The target was a uracil-DNA glycosylase-like domain-containing protein from Chloroflexota.

Target sequence: MDITESFTIDGMETLPDYLQHGLDIVFVGLNPSPHSINVGHYYGNPRNRFWKALNESGIVSTKLSTETDYKAIDYGIGFTDLVKRPTPQVKDLTSKDFQQWVPRARELLLEYQPIVVAFQGVMAYKFFHRHTEGSNISPKLGIQEGKIGHSLIFITPNPSPANAQYSIHDLSHWYKELGNLRAKLRSDN

Starting minibinder sequence: MSEREKLREAQHAVKMAARKIRKELRKEAKKAGGEEKERIKAQIEEVTEKGKAINKEFEFLLDLYR

Structure prediction before any mutation:
């Protein structure tokens, strides 16, 4: 069942879920930013470091950009969000948002079973865990002990320009580590 | 660019066009009232449904190139 084709979910304009069976990695953000909604592309703010870091890391054999986010799925890379409701800031998200949207995100991830689910930032995984397992955790970047079905869980730094601590090169390092994990898992299977 | 990539690109262009049309219709609905507003809301739904149907045809074609 492919539910990834629409910029509209229940009448709300958002970003589509770029999901299908057989994906290597699905990146999961907290929610879309207004800038990304305005342009209609994931990580669409020109100051967001995601695309440059992704390309520098070599995790994808081609060069991708904001304008070609939809093509990533052909290279084993998917995108979704925990919450599909856009907000200007993370603080604008409420417990009701997570209660409404996290079950949907979990069902999608369980349906498509990518090799790795990569959460964009510690807070994304923290809220996912709280609203699926009912407890608070203090996770670190990198691979996690938990799984979503058969999918491994990995945490990368949030590429948002608001997270100024991580350069493109820092993010590229983490995406390279994610690629190394993917390669290991492919060779073990 | 391969034929599969051309199909994916065309599919995406249709989705973006539908998104743009809905955006303009929402602007019109915000200015409208009563029956006119309800008519425009129905148009937004029709654009969405027709876009989904077109997208399914593209998915079929893309599967032929797998």
């Amino acid at each position: 069942m492919d539910i990834t084709e629409s910029f509209t979910i229940d009448g709300m304009e958002t970003l589509p879920d770029y999901l299908q069976h057989g994906l290597d990695i699905v990146f999961v953000g907290l929610n879309p930013s207004p800038h990304s909604i305005n342009v209609g592309h994931y990580y669409g703010n020109p100051r967001n470091r995601f695309w440059k870091a992704l390309n520098e890391s070599g995790i994808v054999s081609t060069k991708l950009s904001t304008e070609t986010d939809y093509k990533a799925i052909d290279y084993g890379i998917g995108f979704t969000d925990l919450v599909k409701r856009p907000t200007p800031q993370v603080k604008d998200l409420t417990s009701k948002d997570f209660q409404q949207w996290v079950p949907r995100a979990r069902e999608l991830l369980l349906e498509y079973q990518p090799i790795v689910v990569a959460f964009q930032g510690v807070m994304a995984y923290k809220f996912f865990h709280r609203h699926t397992e009912g407890s608070n955790i203090s996770p670190k970047l990198g691979i996690q002990e938990g799984k979503i079905g058969h999918s491994l869980i990995f945490i990368t730094p949030n590429p948002s320009p608001a997270n100024a601590q991580y350069s493109i090169h820092d993010l590229s390092h983490w995406y390279k580590e994610l690629g190394n994990l993917r390669a290991k898992l492919r060779s073990d299977n | 660019m391969s034929e599969r990539e051309k199909l994916r690109e065309a599919q995406h262009a249709v989705k973006m066009a539908a998104r743009k049309i809905r955006k303009e219709l929402r602007k019109e609905a915000k200015k409208a009232g009563g029956e006119e507003k309800e008519r425009i809301k129905a148009q937004i739904e029709e654009v969405t449904e027709k876009g989904k149907a077109i997208n399914k045809e593209f998915e079929f074609l893309l599967d032929l190139y797998r």

All structures and binding effects described here came from computation rather than measurement.

Round 1 made the substitutions K15→M and M16→L in the binder's first helix. The variant seemed, in the prediction, to bind about as strongly as the starting design. M15 lay against target F7 as the lysine had, while L16 left that ring and only grazed target N38, V39 and G40. Binder H12 picked up contacts with target F7 and G40, perhaps offsetting losses elsewhere. The starting design was kept.

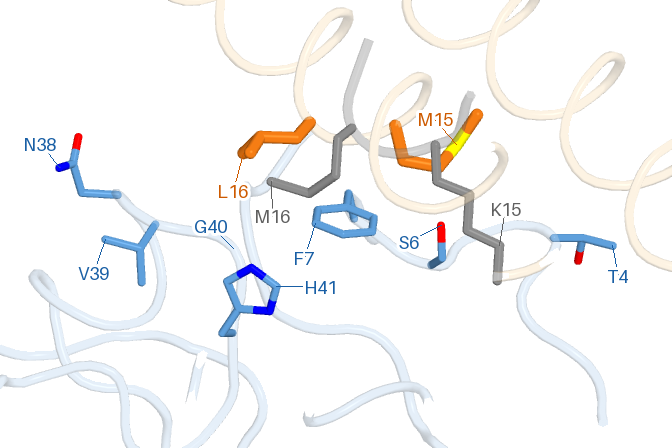
K15→M and M16→L near target F7, N38, V39 and G40, with old side chains in gray, new ones in orange and target residues in blue. Throughout, dashed lines are the polar contacts of just the one model drawn; the text goes by what most predictions agree on, which may be fewer bonds.

Round 2 combined E5→M, R8→F and R22→Y, all in helix 1. One would expect this variant to bind far more weakly than the starting design. Binder E5 had hardly reached the target, but R8 had rested on target Y70 and D74 and formed a salt bridge with the latter, and R22 had paired with target E13. The variant could not be placed reliably and was dropped. Losing both positive charges was a plausible cause, though no substitution was tested separately.

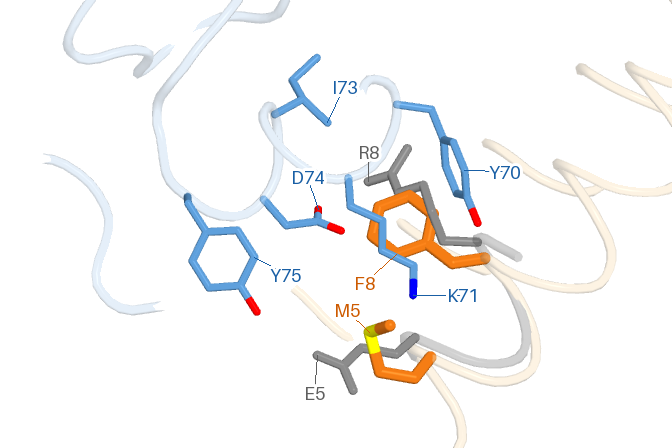
E5→M and R8→F laid onto the earlier design's pose, near target Y70, D74 and Y75.

Round 3 tried R4→G, E9→M and H12→A, again in helix 1. Per the model, these probably impaired recognition of the target severely. They removed the salt bridges from binder R4 to target D74 and from binder E9 to target K71, along with the histidine ring that lay on target Y70. No dependable pose emerged, and the starting design stayed.

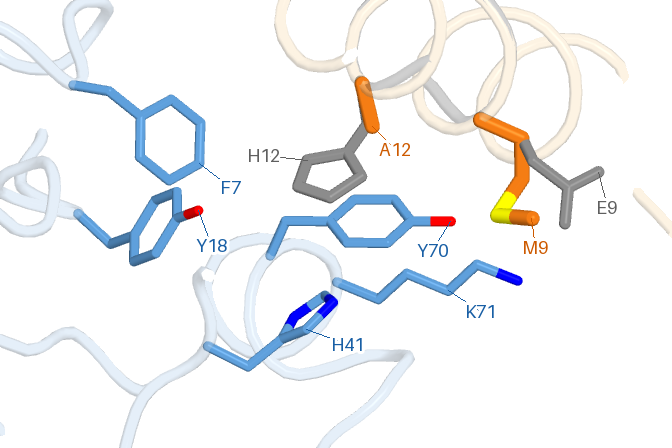
E9→M and H12→A laid onto the earlier design's pose, near target F7, H41, Y70 and K71.

Round 4 paired R4→F in helix 1 with K41→E in helix 2. On this prediction, the pair would make binding stronger. F4 packed against target D74 in place of the arginine's salt bridge, a trade that may have been affordable because binder R8 still paired with that aspartate. Binder H12 gained contact with target F7 and H41, while binder K23 lost its hydrogen bond to target N38. Position 41 had no lasting contact before or after, which made F4 the likelier contributor without proving it. Both substitutions were carried forward.

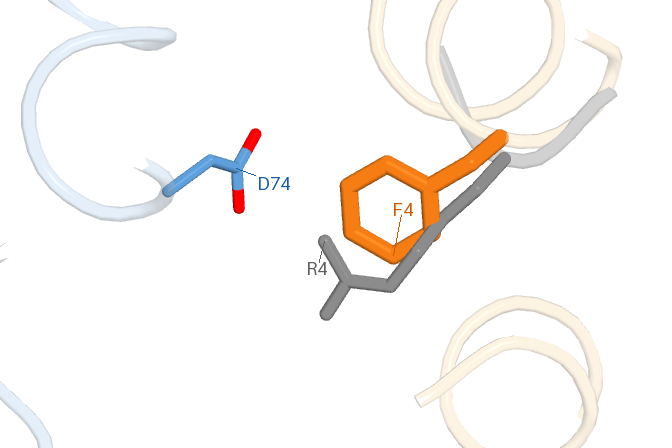
R4→F beside target D74.

Round 5 introduced K15→H and R22→L in helix 1. The modelled variant seemed to bind about as strongly as the best design so far. In that design, K15 packed against target E5 and F7 and formed a salt bridge and a backbone hydrogen bond with E5, while R22 bonded to target T8 and E13. The binder now shifted, putting H15 against target I3 and L22 against target T4. Binder R19 and K23 formed new salt bridges to target E13, which may have covered for R22. Neither substitution was kept.

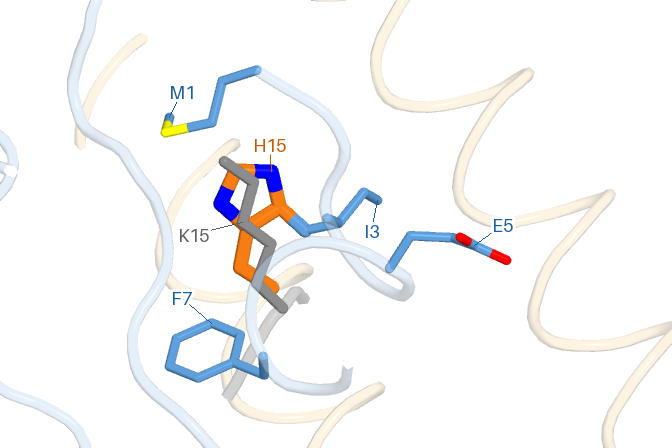
K15→H near target M1, I3, E5 and F7.

Round 6 tested K15→P, along with R66→K at the binder's C-terminus. One would expect weaker binding than with the best design so far. P15 still touched target F7 but had none of the lysine's bonds to target E5, and K66 lost the arginine's faint contact with target Q20 and D74. Binder F4 also came away from target D74. Since position 15 had tolerated other replacements, proline's tendency to distort a helix was a likelier cause than the lost charge. The pair was discarded.

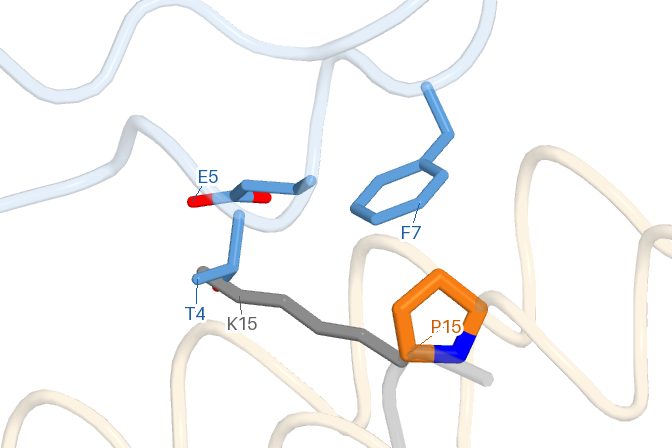
K15→P near target T4, E5 and F7.

Round 7 made the single substitution S2→T in the binder's N-terminal loop. Per the model, it probably left recognition of the target intact. Neither serine nor threonine engaged the target consistently. Elsewhere, binder R8 gained contact with target I73 and binder H12 lost contact with target H41. The round 4 design remained in place.

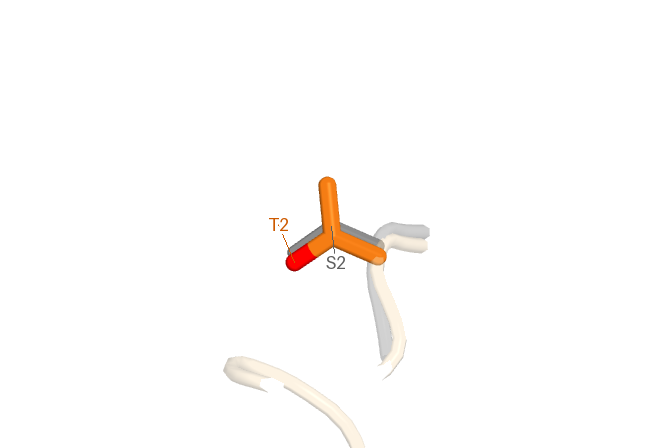
S2→T, with no target residue close enough to be drawn.

Round 8 combined F4→E in helix 1 with E59→V in helix 2. On this prediction, binding would be much weaker than with the best design so far. The new glutamate put a negative charge next to target D74, where phenylalanine had packed. V59 removed a similar like-charge pairing with target E5 but made no stable contact of its own, and binder K15 lost its salt bridge to that residue. Repulsion at position 4 was the most natural explanation, although valine could have contributed. Both were dropped.

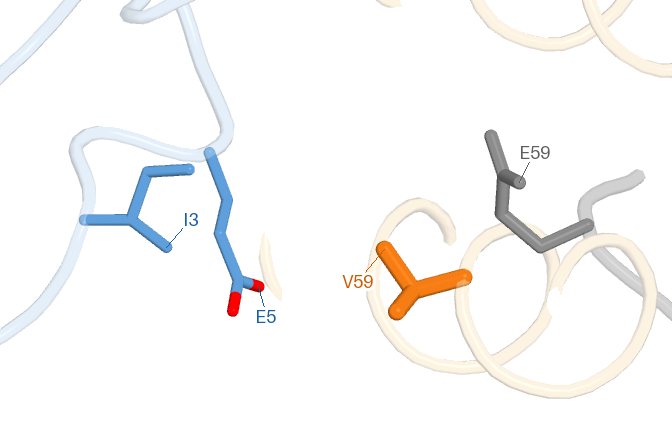
E59→V near target I3 and E5.

Round 9 replaced arginines along helix 1 with R8→Q, R19→N and R26→S. The variant seemed, by computation, to bind far less strongly than the best design so far. R8 had paired with target D74, and R26 with target E13. R19 had lain on target F7 and hydrogen-bonded to the backbone of target I37 and N38. The shorter, neutral replacements probably lacked the reach and charge these sites favored, but their separate effects were unknown. The variant had no reliable placement and was set aside.

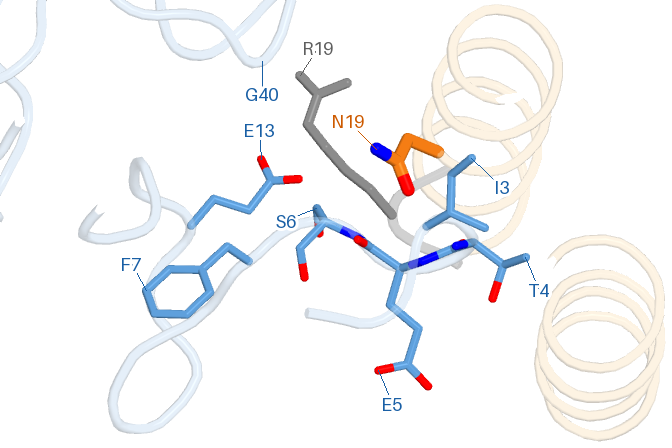
R19→N near target E5, F7, E13 and G40.

Round 10 tried E9→P in helix 1. One would expect much weaker binding than with the best design so far. The glutamate had packed against target K71 and formed a salt bridge with it, and without it the model found no convincing pose. Proline both removed the charge and risked bending the helix, so this round could not tell the two effects apart. E9 was retained.

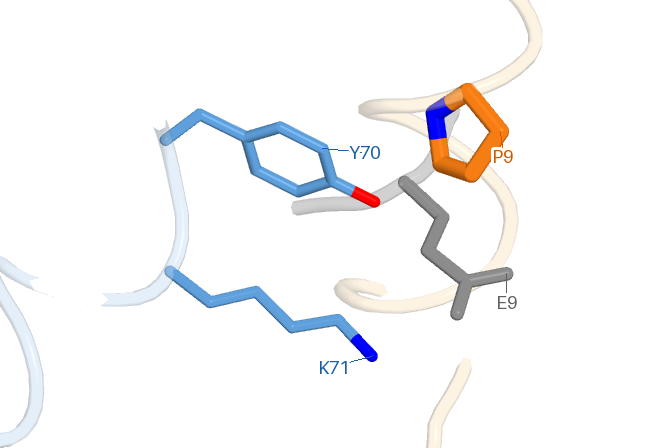
E9→P near target Y70 and K71.

Round 11 paired R8→L in helix 1 with E59→K in helix 2. Per the model, they probably impaired recognition relative to the best design so far. L8 kept contact with target Y70 but could not form the salt bridge to target D74, and K59 only brushed target M1. The binder shifted, pulling its F4 off target D74 and its H12 off target Y70, though H12 found hydrogen bonds to target V39 and H41. This suggested that position 8 needed charge as well as packing, with the caveat that position 59 had also changed. The pair was not kept.

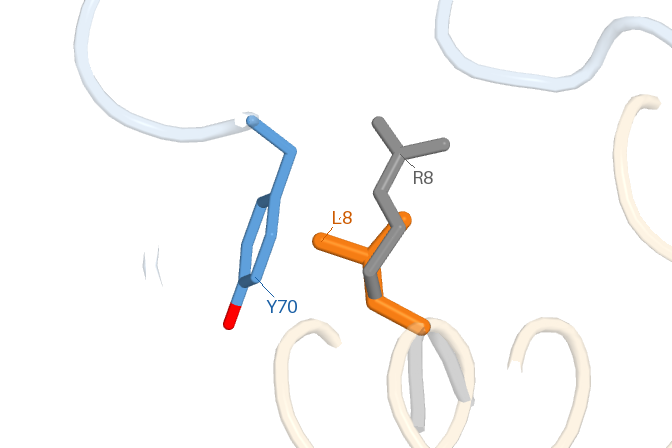
R8→L beside target Y70, with the old binder laid onto the new pose.

Round 12 made the substitution H12→L in helix 1. On this prediction, it would make binding far weaker than with the best design so far. The histidine had nestled among the rings of target F7, H41 and Y70, whereas the leucine variant could not be positioned with any certainty. The site probably preferred a flat, polar ring to an aliphatic side chain, which also fitted the result with alanine in round 3. H12 stayed.

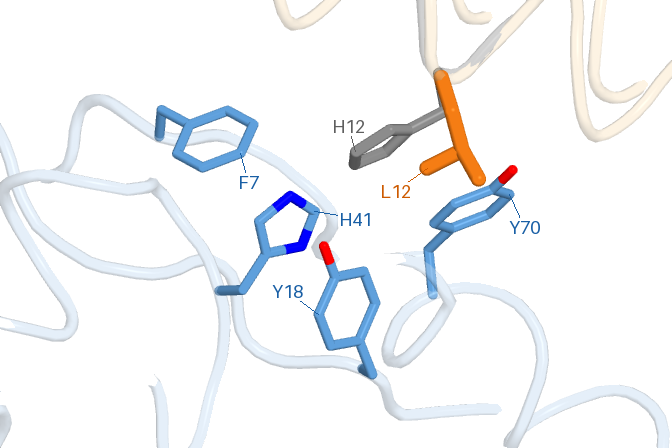
H12→L laid onto the earlier design's pose, among target F7, Y18, H41 and Y70.

Round 13 tested E9→M by itself. It seemed from the model that the variant bound far less strongly than the best design so far. Methionine offered no charge to pair with target K71, and no trustworthy pose was found. Because methionine suits a helix well, this pointed to the salt bridge as what mattered at position 9. This substitution alone might also have accounted for round 3. The glutamate was kept.

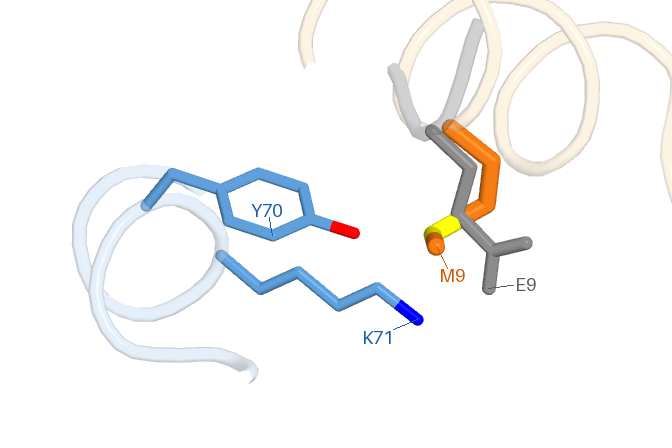
E9→M laid onto the earlier design's pose, near target Y70 and K71.

Round 14 introduced K15→Y in helix 1. One would expect this variant to bind more tightly than the best design so far. The tyrosine gave up the lysine's bonds to target E5 and packed against target F7 and P16. As the binder shifted, its H12, M16 and R19 left target F7, R19 settled against target E13 and G40, and R26 gained a hydrogen bond to the backbone of target G11. The large ring may have helped by reaching P16, which methionine, histidine and proline had not done. Y15 was carried forward.

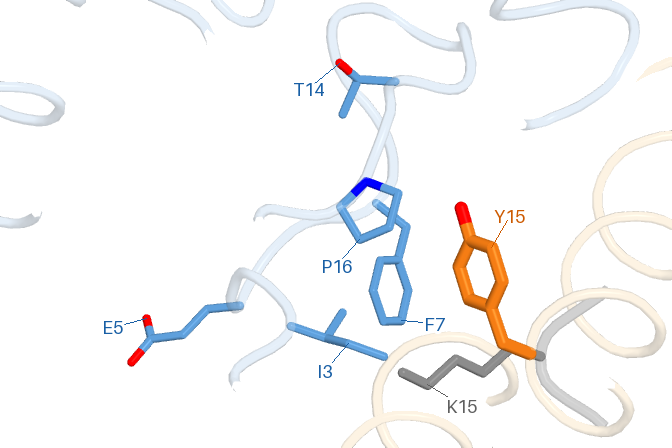
K15→Y near target E5, F7 and P16.

Round 15 combined S2→T in the N-terminal loop with D63→E and L64→K in helix 2. Per the model, the set probably enhanced recognition over the best design so far. None of these positions held a lasting contact before or after, and binder E59 lost its packing against target M1, so the contacts did not explain the gain. S2→T had made little difference alone in round 7, on an earlier design. All three substitutions were kept.

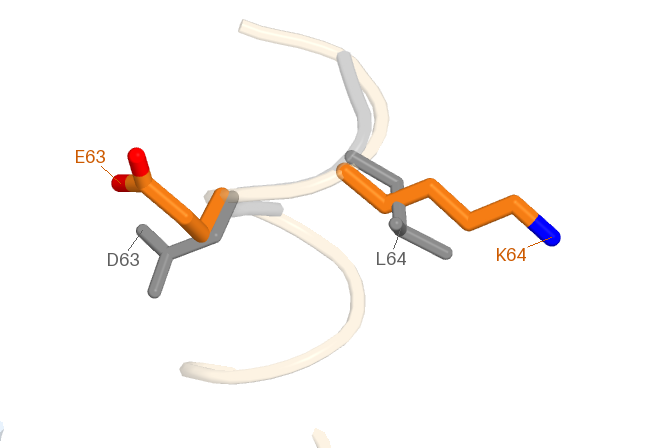
D63→E and L64→K, with no target residue close enough to be drawn.

The round 15 design was the best overall, carrying S2→T, R4→F, K15→Y, K41→E, D63→E and L64→K. It was predicted to bind far more strongly than the starting design, with a confidently modelled interface.

Final sequence: MTEFEKLREAQHAVYMAARKIRKELRKEAKKAGGEEKERIEAQIEEVTEKGKAINKEFEFLLEKYR

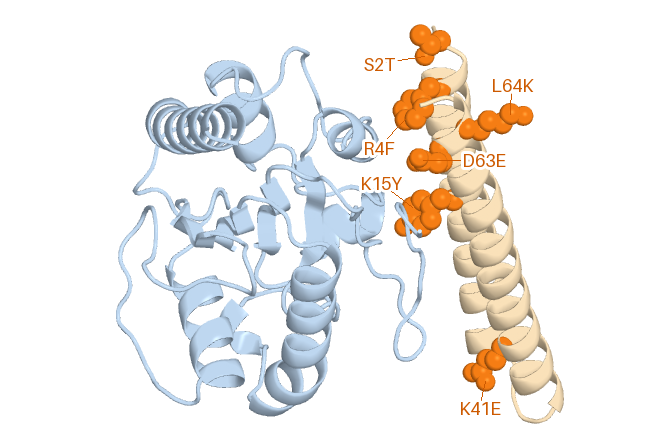
The final complex, with the target in pale blue, the binder in pale orange and side chains that differ from the start as orange spheres.

Overall, the predictions favored a binder whose first helix matched the target's charges and laid rings against its surface. The clearest preferences, each tested alone, were for glutamate at position 9 opposite target K71, histidine at 12 against target Y70, and tyrosine at 15, which ended up against target S6 and P16. Combined substitutions also supported arginine at 8, spanning target Y70 and D74, and phenylalanine at 4 against D74.

Further along the helix, binder R19 hydrogen-bonded to the backbone of target I37 and N38, while R22 and R26 paired with target E13. Long, positive side chains appeared to suit this stretch, though R22 had been replaceable in one shifted pose. In helix 2, N55 and E59 met the target's N-terminal residues D2, I3 and T4, but the value of those contacts was never isolated.

The predictions argued against proline within helix 1, an acidic residue facing target D74, aliphatic replacements for binder E9 or H12, and removing several interface arginines at once.